# Mutating a nanobody against shikimate kinase

The target was shikimate kinase from Flavobacteriia.

Target sequence: MKKIVLVGYMGSGKSHIGQLLSKMLHLHYLDLDDVIENHENKSIKNIFETQGEIYFRKIEHQILNELMQNANDMVLSLGGGTPCYYDNYHWLENPKIQSIYLEASVATLFERLQTQKAKRPILAPLSDDEMSSFIAKHLFERNEFYRKSQHIVSVNQKTPEQIVQEILLLLA

Starting nanobody (numbered sequentially along the chain): QVQLVESGGGLVQVGGSLRLSCVVSGSYSPFAWWGWYRQAPGKRREMVADIFGKFVTEYAGSVKGRFTISRDNAKKTSYLQMNNVKPEDTGVYYCRLSNKGEYWGQGTQVTVSS

Predicted complex (target, then binder):
């Protein structure tokens, strides 16, 4: 019985890697943000706009605890901020959980997020230099929490298939 | 105590349709997983479909496009709609609920006849 938890900054590929990994392991895949949206019948954006970030982080914490206590095994990807709030990071350290930090360099994140810039309000108004600096600072603030993961896998200059194979070897 | 009761099984002709229901009594979570499994004589119990939240997570290849799993949280019920049934769909159908524990129903017989 195992739960596999993927963490990392936005743009690290958690969803794509999680879907591939779950297929290889014959496990169900869930994205925590999708579960939250399903439960609230609202997009993450609308939750923030109508009820605020404090509410969002509280419901995120509650739903995360429900999923981690479920009897089912799964591959679960967390939101980029999820580990940083409340005591959520303790799941990354739990010996019954296989936590994996998908580590990407600022350069890799910048390249990947350029195509998503308009869709992300925090990034949309930024110049290229401002975006790179923002990513570096934001990642630095979050890195302490991501690195509580049991495994750290670099995604730089690797195909999704290479990353999944590396993870499979670590879990074996 | 969590208990699961299946209903809706029975005899159905090849190409026909049947709807199975599974009702949970006792503690229930909206974050529960619902699943339907089946066991034909002499075979292992196999997954047919499961669902989490508002989206289906998986169907067995042999039933994809013919069967539909759904849930109604207000009624604490999961449904398996079986369309265009085939002889190989014959078996005992079990519902499964997973939350902090794992729970199984007693099963309901589905027999597909020509």
């Amino acid at each position: 019985m195992k739960k596999i938890v993927l963490v990392g900054y936005m743009g690290s590929g958690k969803s794509h890697i999680g879907q591939l990994l779950s297929k290889m392991l014959h496990l169900h895949y869930l994205d925590l943000d999708d579960v939250i949206e399903n439960h609230e019948n609202k997009s993450i954006k609308n939750i923030f706009e109508t009820q605020g970030e404090i509410y969002f982080r509280k419901i995120e914490h509650q739903i995360l605890n429900e999923l981690m206590q479920n009897a089912n095994d799964m591959v679960l990807s967390l939101g980029g901020g999820t580990p940083c709030y409340y005591d959520n990071y303790h799941w990354l350290e739990n010996p019954k959980i296989q936590s994996i930090y998908l580590e990407a360099s600022v350069a890799t994140l910048f390249e990947r997020l350029q195509t998503q810039k308009a869709k992300r309000p925090i990034l949309a108004p930024l110049s290229d230099d401002e975006m790179s600096s923002f990513i570096a600072k934001h990642l630095f603030e979050r890195n302490e929490f991501y690195r509580k993961s049991q495994h750290i896998v670099s995604v730089n200059q690797k195909t999704p298939e290479q990353i999944v194979q590396e993870i499979l070897l670590l879990l074996a | 105590q969590v208990q699961l009761v299946e209903s809706g099984g029975g005899l159905v002709q090849v190409g026909g349709s049947l709807r199975l229901s599974c009702v949970v009594s006792g503690s229930y979570s909206p974050f529960a997983w619902w699943g339907w499994y089946r066991q034909a004589p002499g075979k292992r119990r196999e997954m047919v479909a499961d669902i989490f939240g508002k989206f289906v997570t998986e169907y067995a290849g042999s039933v994809k496009g013919r069967f539909t799993i759904s849930r109604d949280n207000a009624k604490k019920t999961s449904y398996l709609q079986m369309n265009n049934v085939k002889p190989e769909d014959t078996g005992v159908y079990y519902c499964r609920l997973s939350n902090k524990g794992e729970y199984w129903g007693q099963g309901t017989q589905v027999t597909v006849s020509s």

All structures and binding effects described here are computed predictions, not experimental findings.

1. The first variant combined Gly53Arg, Glu58Gln, Ser98Asn and Lys100Pro. In the starting binder, Gly53 and Glu58 grazed target Asn38 and His28, respectively. Ser98, in CDR3, hydrogen-bonded to target Asn70 and Asn72, and Lys100 rested against target Gln69. With these mutations, affinity was predicted to fall sharply. No reliable binding arrangement emerged. Disruption of the Ser98 bonds or a proline constraint on CDR3 may have contributed, but neither was tested alone.

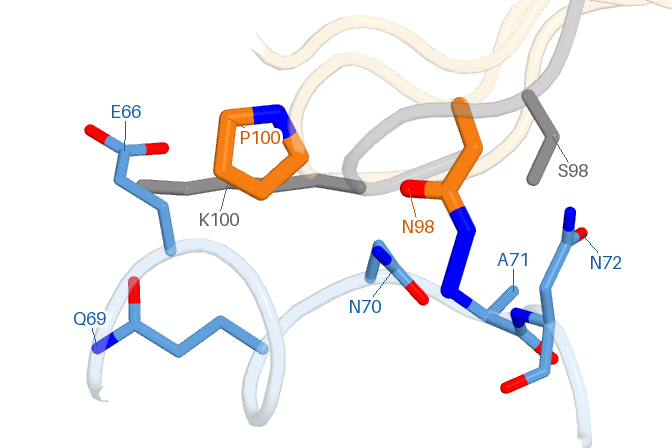
Ser98Asn and Lys100Pro near target Gln69, Asn70 and Asn72, with old side chains gray, new ones orange and target residues blue. Dashes in these pictures mark polar contacts in a single prediction; the description keeps to bonds found in a majority of the models.

2. Phe55Met changed a CDR2 residue that lay against target Leu30 and Asn38. Once it was made, the binder was expected to grip the target more tightly, and the variant became the current lead. Methionine kept those contacts and added target Asp34 and Val35, probably because its flexible chain could follow the helix surface.

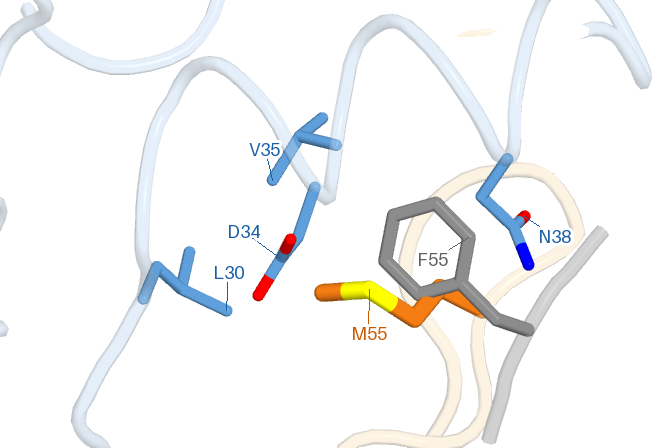
Phe55Met near target Leu30, Asp34, Val35 and Asn38, with the old binder laid onto the new pose.

3. Trp33Gln, Phe52Ile, Ser98Thr and Asn99Leu came next. Trp33, in CDR1, covered target His28, Leu30, Asn72 and Met74, while Phe52 met target Val35 and Leu67. Ser98 bonded to target Asn70 and Asn72, and Asn99 paired backbone to backbone with target Ala71. The variant showed greatly reduced predicted binding and could not be placed with confidence. Removing both aromatic rings plausibly cost much of the buried surface.

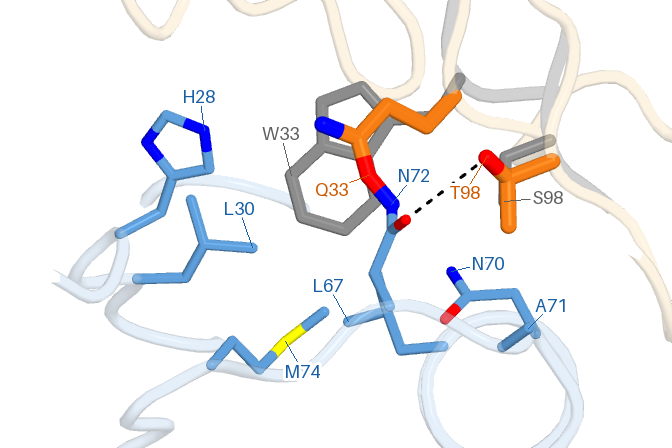
Trp33Gln and Ser98Thr near target His28, Leu30, Asn70, Asn72 and Met74.

4. This variant carried Ser29Arg, Glu58Asn, Ser98Met and Asn99Tyr. Ser29 brushed target Glu66, Glu58 hydrogen-bonded to target His28, and Ser98 and Asn99 held the target's Asn70–Asn72 loop. The modelled complex bound far less tightly than the current lead. Arg29 and Asn58 found no lasting partner. Tyr99 kept the backbone bond and added a hydrogen bond to target Glu66, but Met98 merely leaned on target Ala71 and Asn72. Nonpolar contact was probably a poor substitute for the serine's hydrogen bonds.

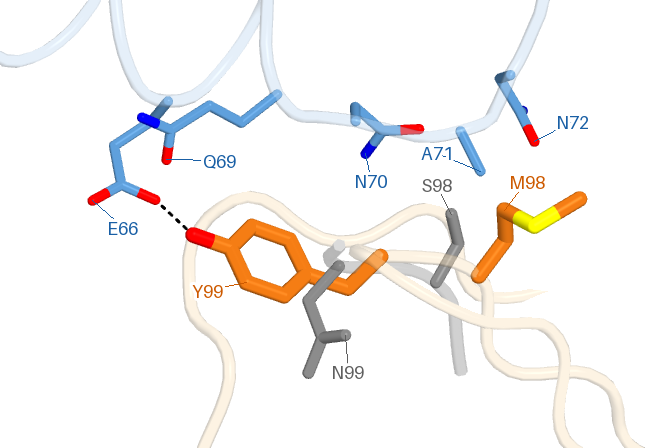
Ser98Met and Asn99Tyr near target Glu66, Asn70, Ala71 and Asn72.

5. Glu58Tyr alone replaced the CDR2 carboxylate that hydrogen-bonded to target His28. With this mutation, affinity was predicted to decrease. Tyr58 made no persistent contact in this background, so a polar bond had apparently been surrendered for little return, although binder Trp33 now reached target Asn70 and binder Phe52 reached target Leu30.

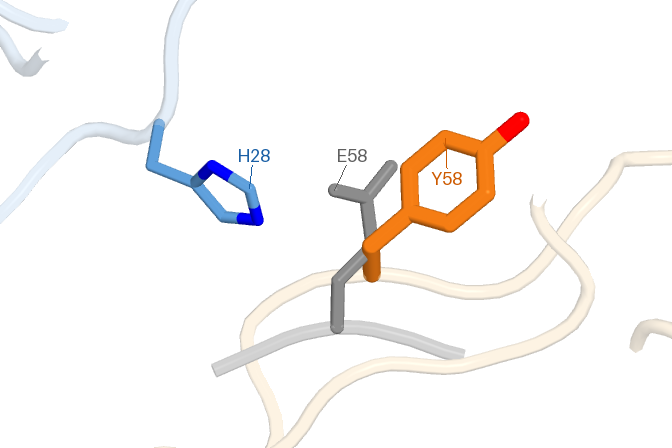
Glu58Tyr beside target His28.

6. Phe31Leu, Met55Phe, Val56Gln and Asn99Asp were introduced together. Phe31 lay against target His39, Gln62, Ile63 and Glu66, and Met55 against target Leu30, Asp34, Val35 and Asn38. Val56 had no regular partner, and Asn99 bonded to the backbone of target Ala71. The binder was expected to grip more tightly, and all four mutations passed into the current lead. Leu31 gave up only Gln62, Phe55 met Val35 and Asn38, and Asp99 preserved the backbone bond. Gln56 hydrogen-bonded to the backbone of target Tyr29, and binder Ser29 to target Glu66. These polar additions may have outweighed the loss of methionine, though no mutation could be credited individually.

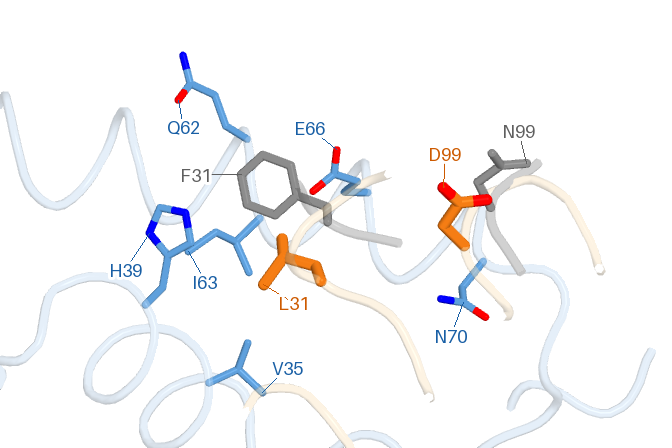
Phe31Leu and Asn99Asp with target His39, Gln62, Ile63, Glu66 and Asn70.

7. The next mutations were Asp50Glu, Phe52Asp, Phe55Leu and Asp99Glu. Asp50 hydrogen-bonded to target His28, Phe52 occupied the patch formed by target Leu30, Val35 and Leu67, Phe55 met target Val35 and Asn38, and Asp99 paired with target Ala71. The variant showed much weaker predicted binding, with no dependable pose. Burying a carboxylate among hydrophobic side chains is costly, which made Asp52 a likely contributor.

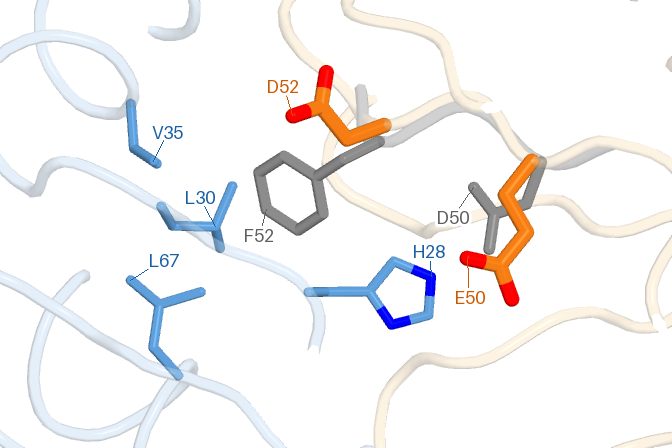
Phe52Asp and Asp50Glu near target His28, Leu30, Val35 and Leu67, with the variant laid onto the earlier design's pose.

8. Phe52Leu, Lys54Leu, Phe55Ser and Lys100Phe were combined. The two phenylalanines shared target Val35, with Phe52 also on Leu30 and Leu67 and Phe55 on Asn38. Lys54 skimmed target Asn38 and Asn41, and Lys100 hydrogen-bonded to target Gln69. The modelled complex bound far less tightly than the current lead. Leu52 shifted to target His28 and Leu30, Leu54 met target His39, and Ser55 bonded to Asn38. Phe100 lay against target Glu66 and Gln69 without a hydrogen bond, and binder Ser98 lost its bonds to target Asn70. This loosening of CDR3 may have mattered.

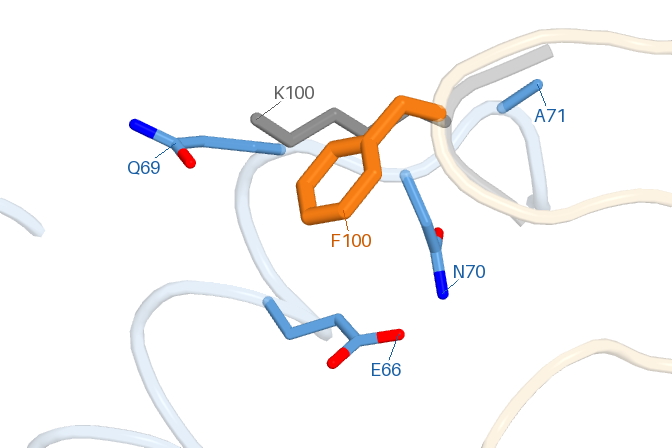
Lys100Phe near target Glu66, Gln69, Asn70 and Ala71.

9. Another variant joined Phe52Leu with Lys54Pro, Gln56Ser and Lys100Arg. Phe52 sat on the target's hydrophobic patch, Lys54 skimmed target Asn38 and Asn41, Gln56 bonded to the backbone of target Tyr29, and Lys100 to target Gln69. Affinity was predicted to drop steeply. Arg100 kept its bond and Leu52 met target His28 and Leu30, but Pro54 and Ser56 made only marginal contact. Binder Leu31 came away from target His39 and Ile63, suggesting that the altered CDR2 had disturbed the neighboring loop's fit.

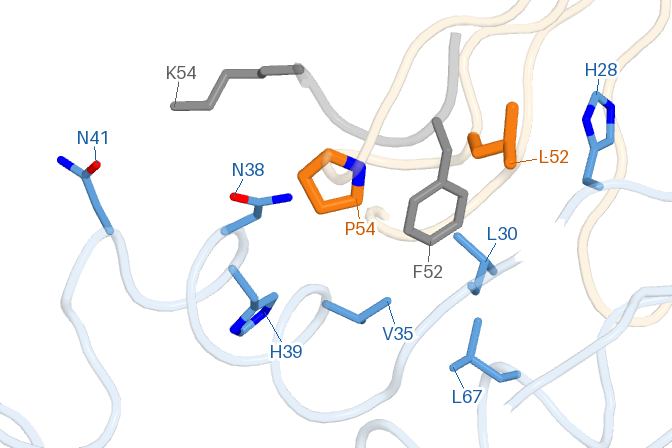
Phe52Leu and Lys54Pro near target His28, Leu30, Val35, Asn38 and Leu67.

10. Glu58Tyr was tried again in the current lead, where Glu58 rested on target His28 without a hydrogen bond. The binder was expected to grip about as tightly as before, and the mutation was not kept. Tyr58 lay against His28 and bonded to the backbone of target Tyr29, while binder Gln56 lost its own bond there. One donor seemed simply to have replaced another. Unlike in variant 5, the glutamate had no bond to forfeit.

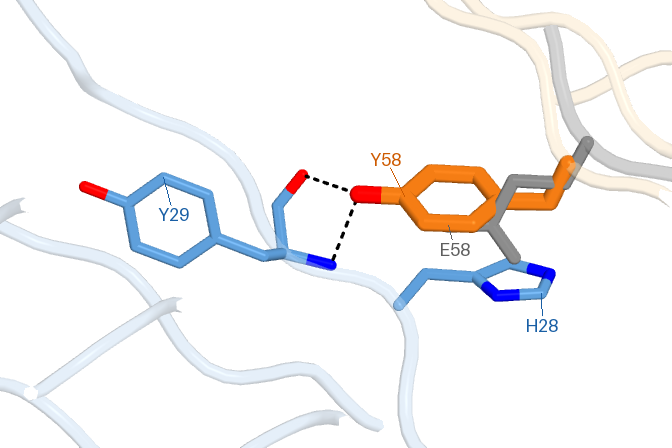
Glu58Tyr beside target His28 and Tyr29.

11. Trp33Phe was combined with Phe52Leu, Glu58Tyr and Lys100Arg. Trp33 covered target His28, Leu30, Asn70, Asn72 and Met74, and Phe52 covered target Leu30, Val35 and Leu67. Glu58 rested on target His28, and Lys100 bonded to target Gln69. The variant showed improved predicted binding and became the current lead. Phe33 gave up only Leu30, which Leu52 still touched. Tyr58 took over the bond to target Tyr29 from Gln56, Arg100 held Gln69, and binder Asp50 gained a hydrogen bond to target Asn72. The smaller ring may have made room for that bond, but the gain belonged to the combination: the other three mutations had all appeared earlier without predicted benefit.

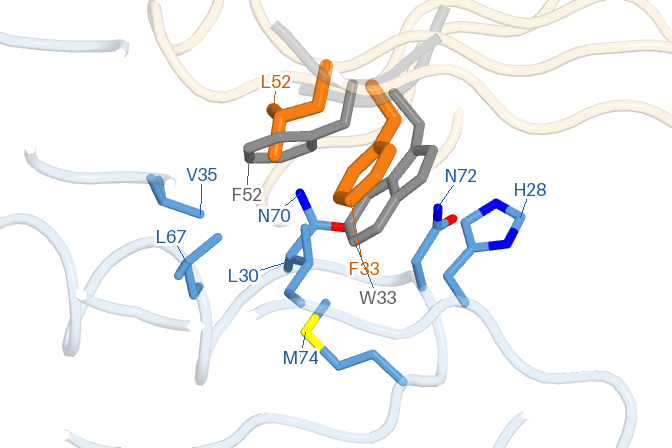
Trp33Phe and Phe52Leu near target His28, Leu30, Asn70, Asn72 and Met74.

12. Glu102Asp shortened a CDR3 residue that grazed target Ala71. The modelled complex bound about as tightly as the current lead, which was retained. Asp102 settled against Ala71 and binder Arg100 formed a salt bridge with target Glu66, but binder Ser98 lost its side-chain bond to target Asn70. The changes may have offset each other.

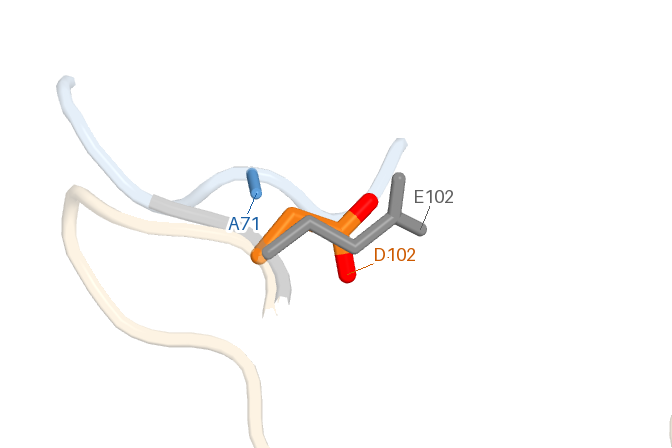
Glu102Asp beside target Ala71.

13. Tyr58Phe removed the hydroxyl from a residue that lay against target His28 and bonded to the backbone of target Tyr29. Affinity was predicted to stay about the same, and tyrosine remained. Phe58 lost the bond but touched both His28 and target Leu30, suggesting that extra ring contact could stand in for the hydroxyl.

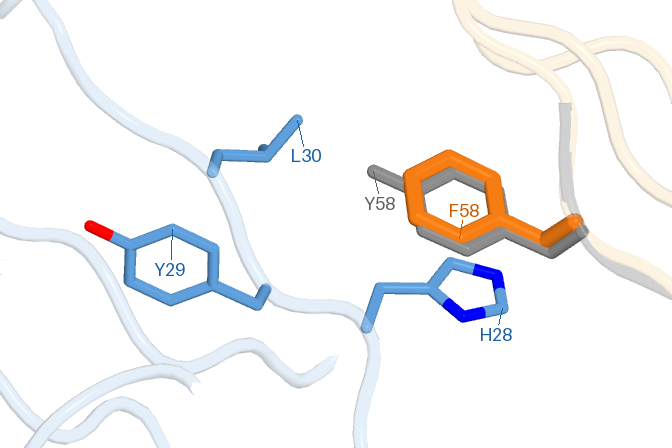
Tyr58Phe near target His28, Tyr29 and Leu30.

14. Tyr28Phe, Pro30Ser, Gln56Ser and Asp99Thr followed. Binder Tyr28 and Pro30 had no consistent partners, Gln56 lightly touched target Tyr29, Leu30, Asp34 and Asn38, and Asp99 paired with target Ala71. The binder was expected to grip more loosely than the current lead. Phe28 stayed clear, Ser30 brushed target His39, Ser56 bonded to target His28, and Thr99 kept the backbone bond. Binder Tyr58 switched its bond from target Tyr29 to His26. These contacts did not clearly explain the decline.

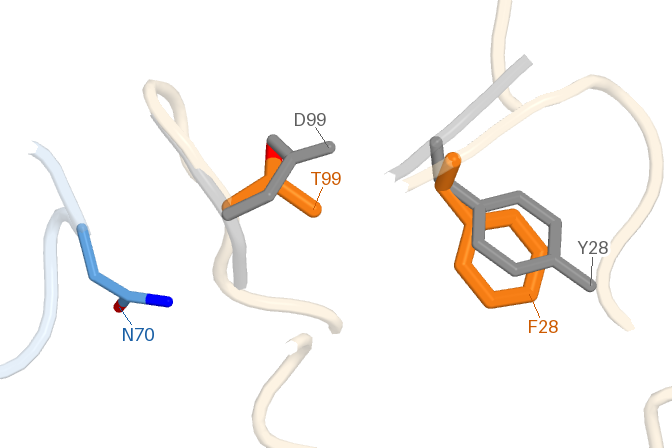
Asp99Thr and Tyr28Phe with target Asn70.

15. This variant carried Ala32Tyr, Tyr58His, Asp99Thr and Arg100Ser. Ala32 grazed target Asn70, while Tyr58, Asp99 and Arg100 hydrogen-bonded to target Tyr29, Ala71 and Gln69, respectively. It showed greatly reduced predicted binding. Tyr32 made little contact, His58 kept only target His28, and Thr99 still paired with Ala71. Ser100 seemed too short to hold Gln69, and binder Asp50 lost its bond to target Asn72. The losses probably acted together.

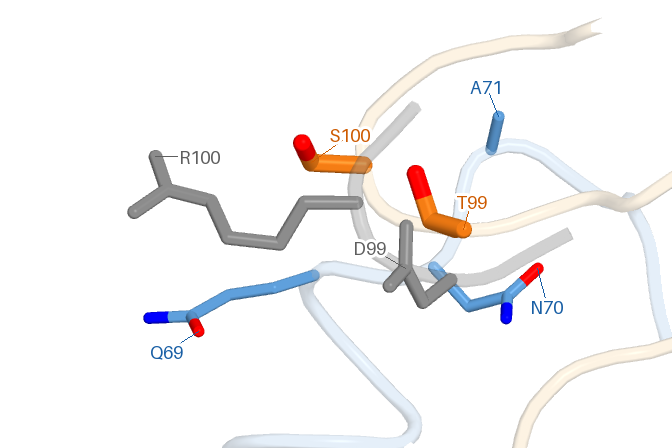
Asp99Thr and Arg100Ser near target Gln69, Asn70 and Ala71.

16. Pro30Asp, Leu31Ile, Asp99Pro and Arg100Ile were made together. Pro30 had no stable contact, Leu31 nestled against target His39, Ile63 and Glu66, and Asp99 and Arg100 bonded to target Ala71 and Gln69. The complex was predicted to bind far less tightly, and no trustworthy pose was found. Proline lacks a backbone amide hydrogen and isoleucine has no polar group, so both CDR3 bonds were probably at risk.

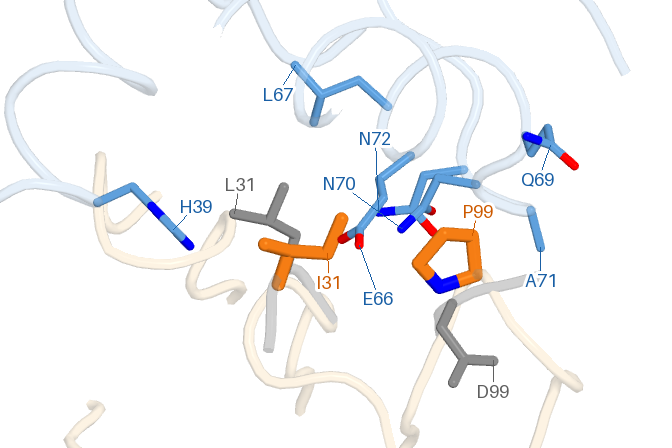
Leu31Ile and Asp99Pro near target His39, Glu66 and Ala71, with the variant laid onto the earlier design's pose.

17. Phe33Leu replaced the ring that covered target His28, Asn70, Asn72 and Met74. With this mutation, affinity was predicted to fall sharply. Leu33 reached only His28 and Asn72. Despite some new contacts nearby, binder Asp50 lost its bond to Asn72 and binder Ser98 its side-chain bond to Asn70. A broad, flat ring apparently both filled this site and supported the surrounding hydrogen bonds.

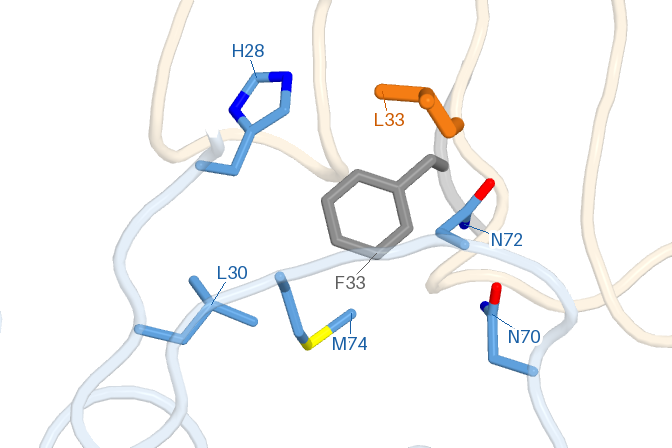
Phe33Leu near target His28, Asn70, Asn72 and Met74.

The best design was variant 11, predicted to bind far better than the start, with a confidently modelled interface. It carried Phe31Leu, Trp33Phe, Phe52Leu, Val56Gln, Glu58Tyr, Asn99Asp and Lys100Arg.

Final sequence: QVQLVESGGGLVQVGGSLRLSCVVSGSYSPLAFWGWYRQAPGKRREMVADILGKFQTYYAGSVKGRFTISRDNAKKTSYLQMNNVKPEDTGVYYCRLSDRGEYWGQGTQVTVSS

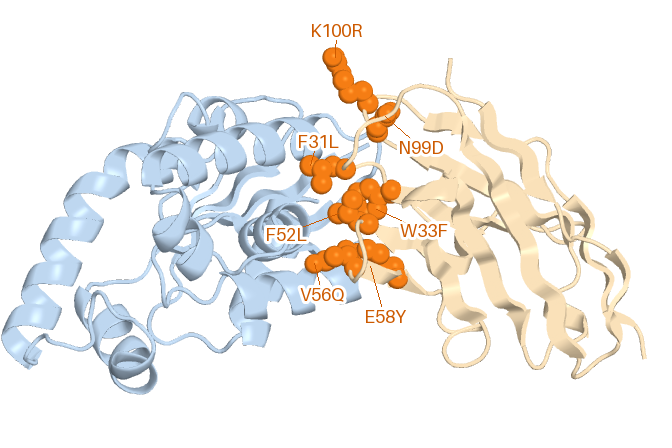
The final complex, with the target pale blue, the binder pale orange and side chains that differ from the start as orange spheres.

The predictions favored an aromatic ring at binder position 33, over target His28, Asn70, Asn72 and Met74. Hydrophobic side chains suited position 31, against target His39 and Ile63, position 52, against target Leu30, and position 55, beside target Val35 and Asn38. Tyrosine or phenylalanine at 58 served equally beside target His28, though the value of a ring there depended on its background.

The favored polar network used binder Asp50, Arg96 and Ser98 around target Asn72, with Ser98 also holding Asn70. It included a backbone bond from position 99 to target Ala71 and lysine or arginine at 100 reaching target Gln69. The clearest change to avoid was loss of the ring at 33. Replacement of Ser98, a charge at 52, proline at 54, 99 or 100, and short or nonpolar residues at 100 were also disfavored, although only in combination with other mutations.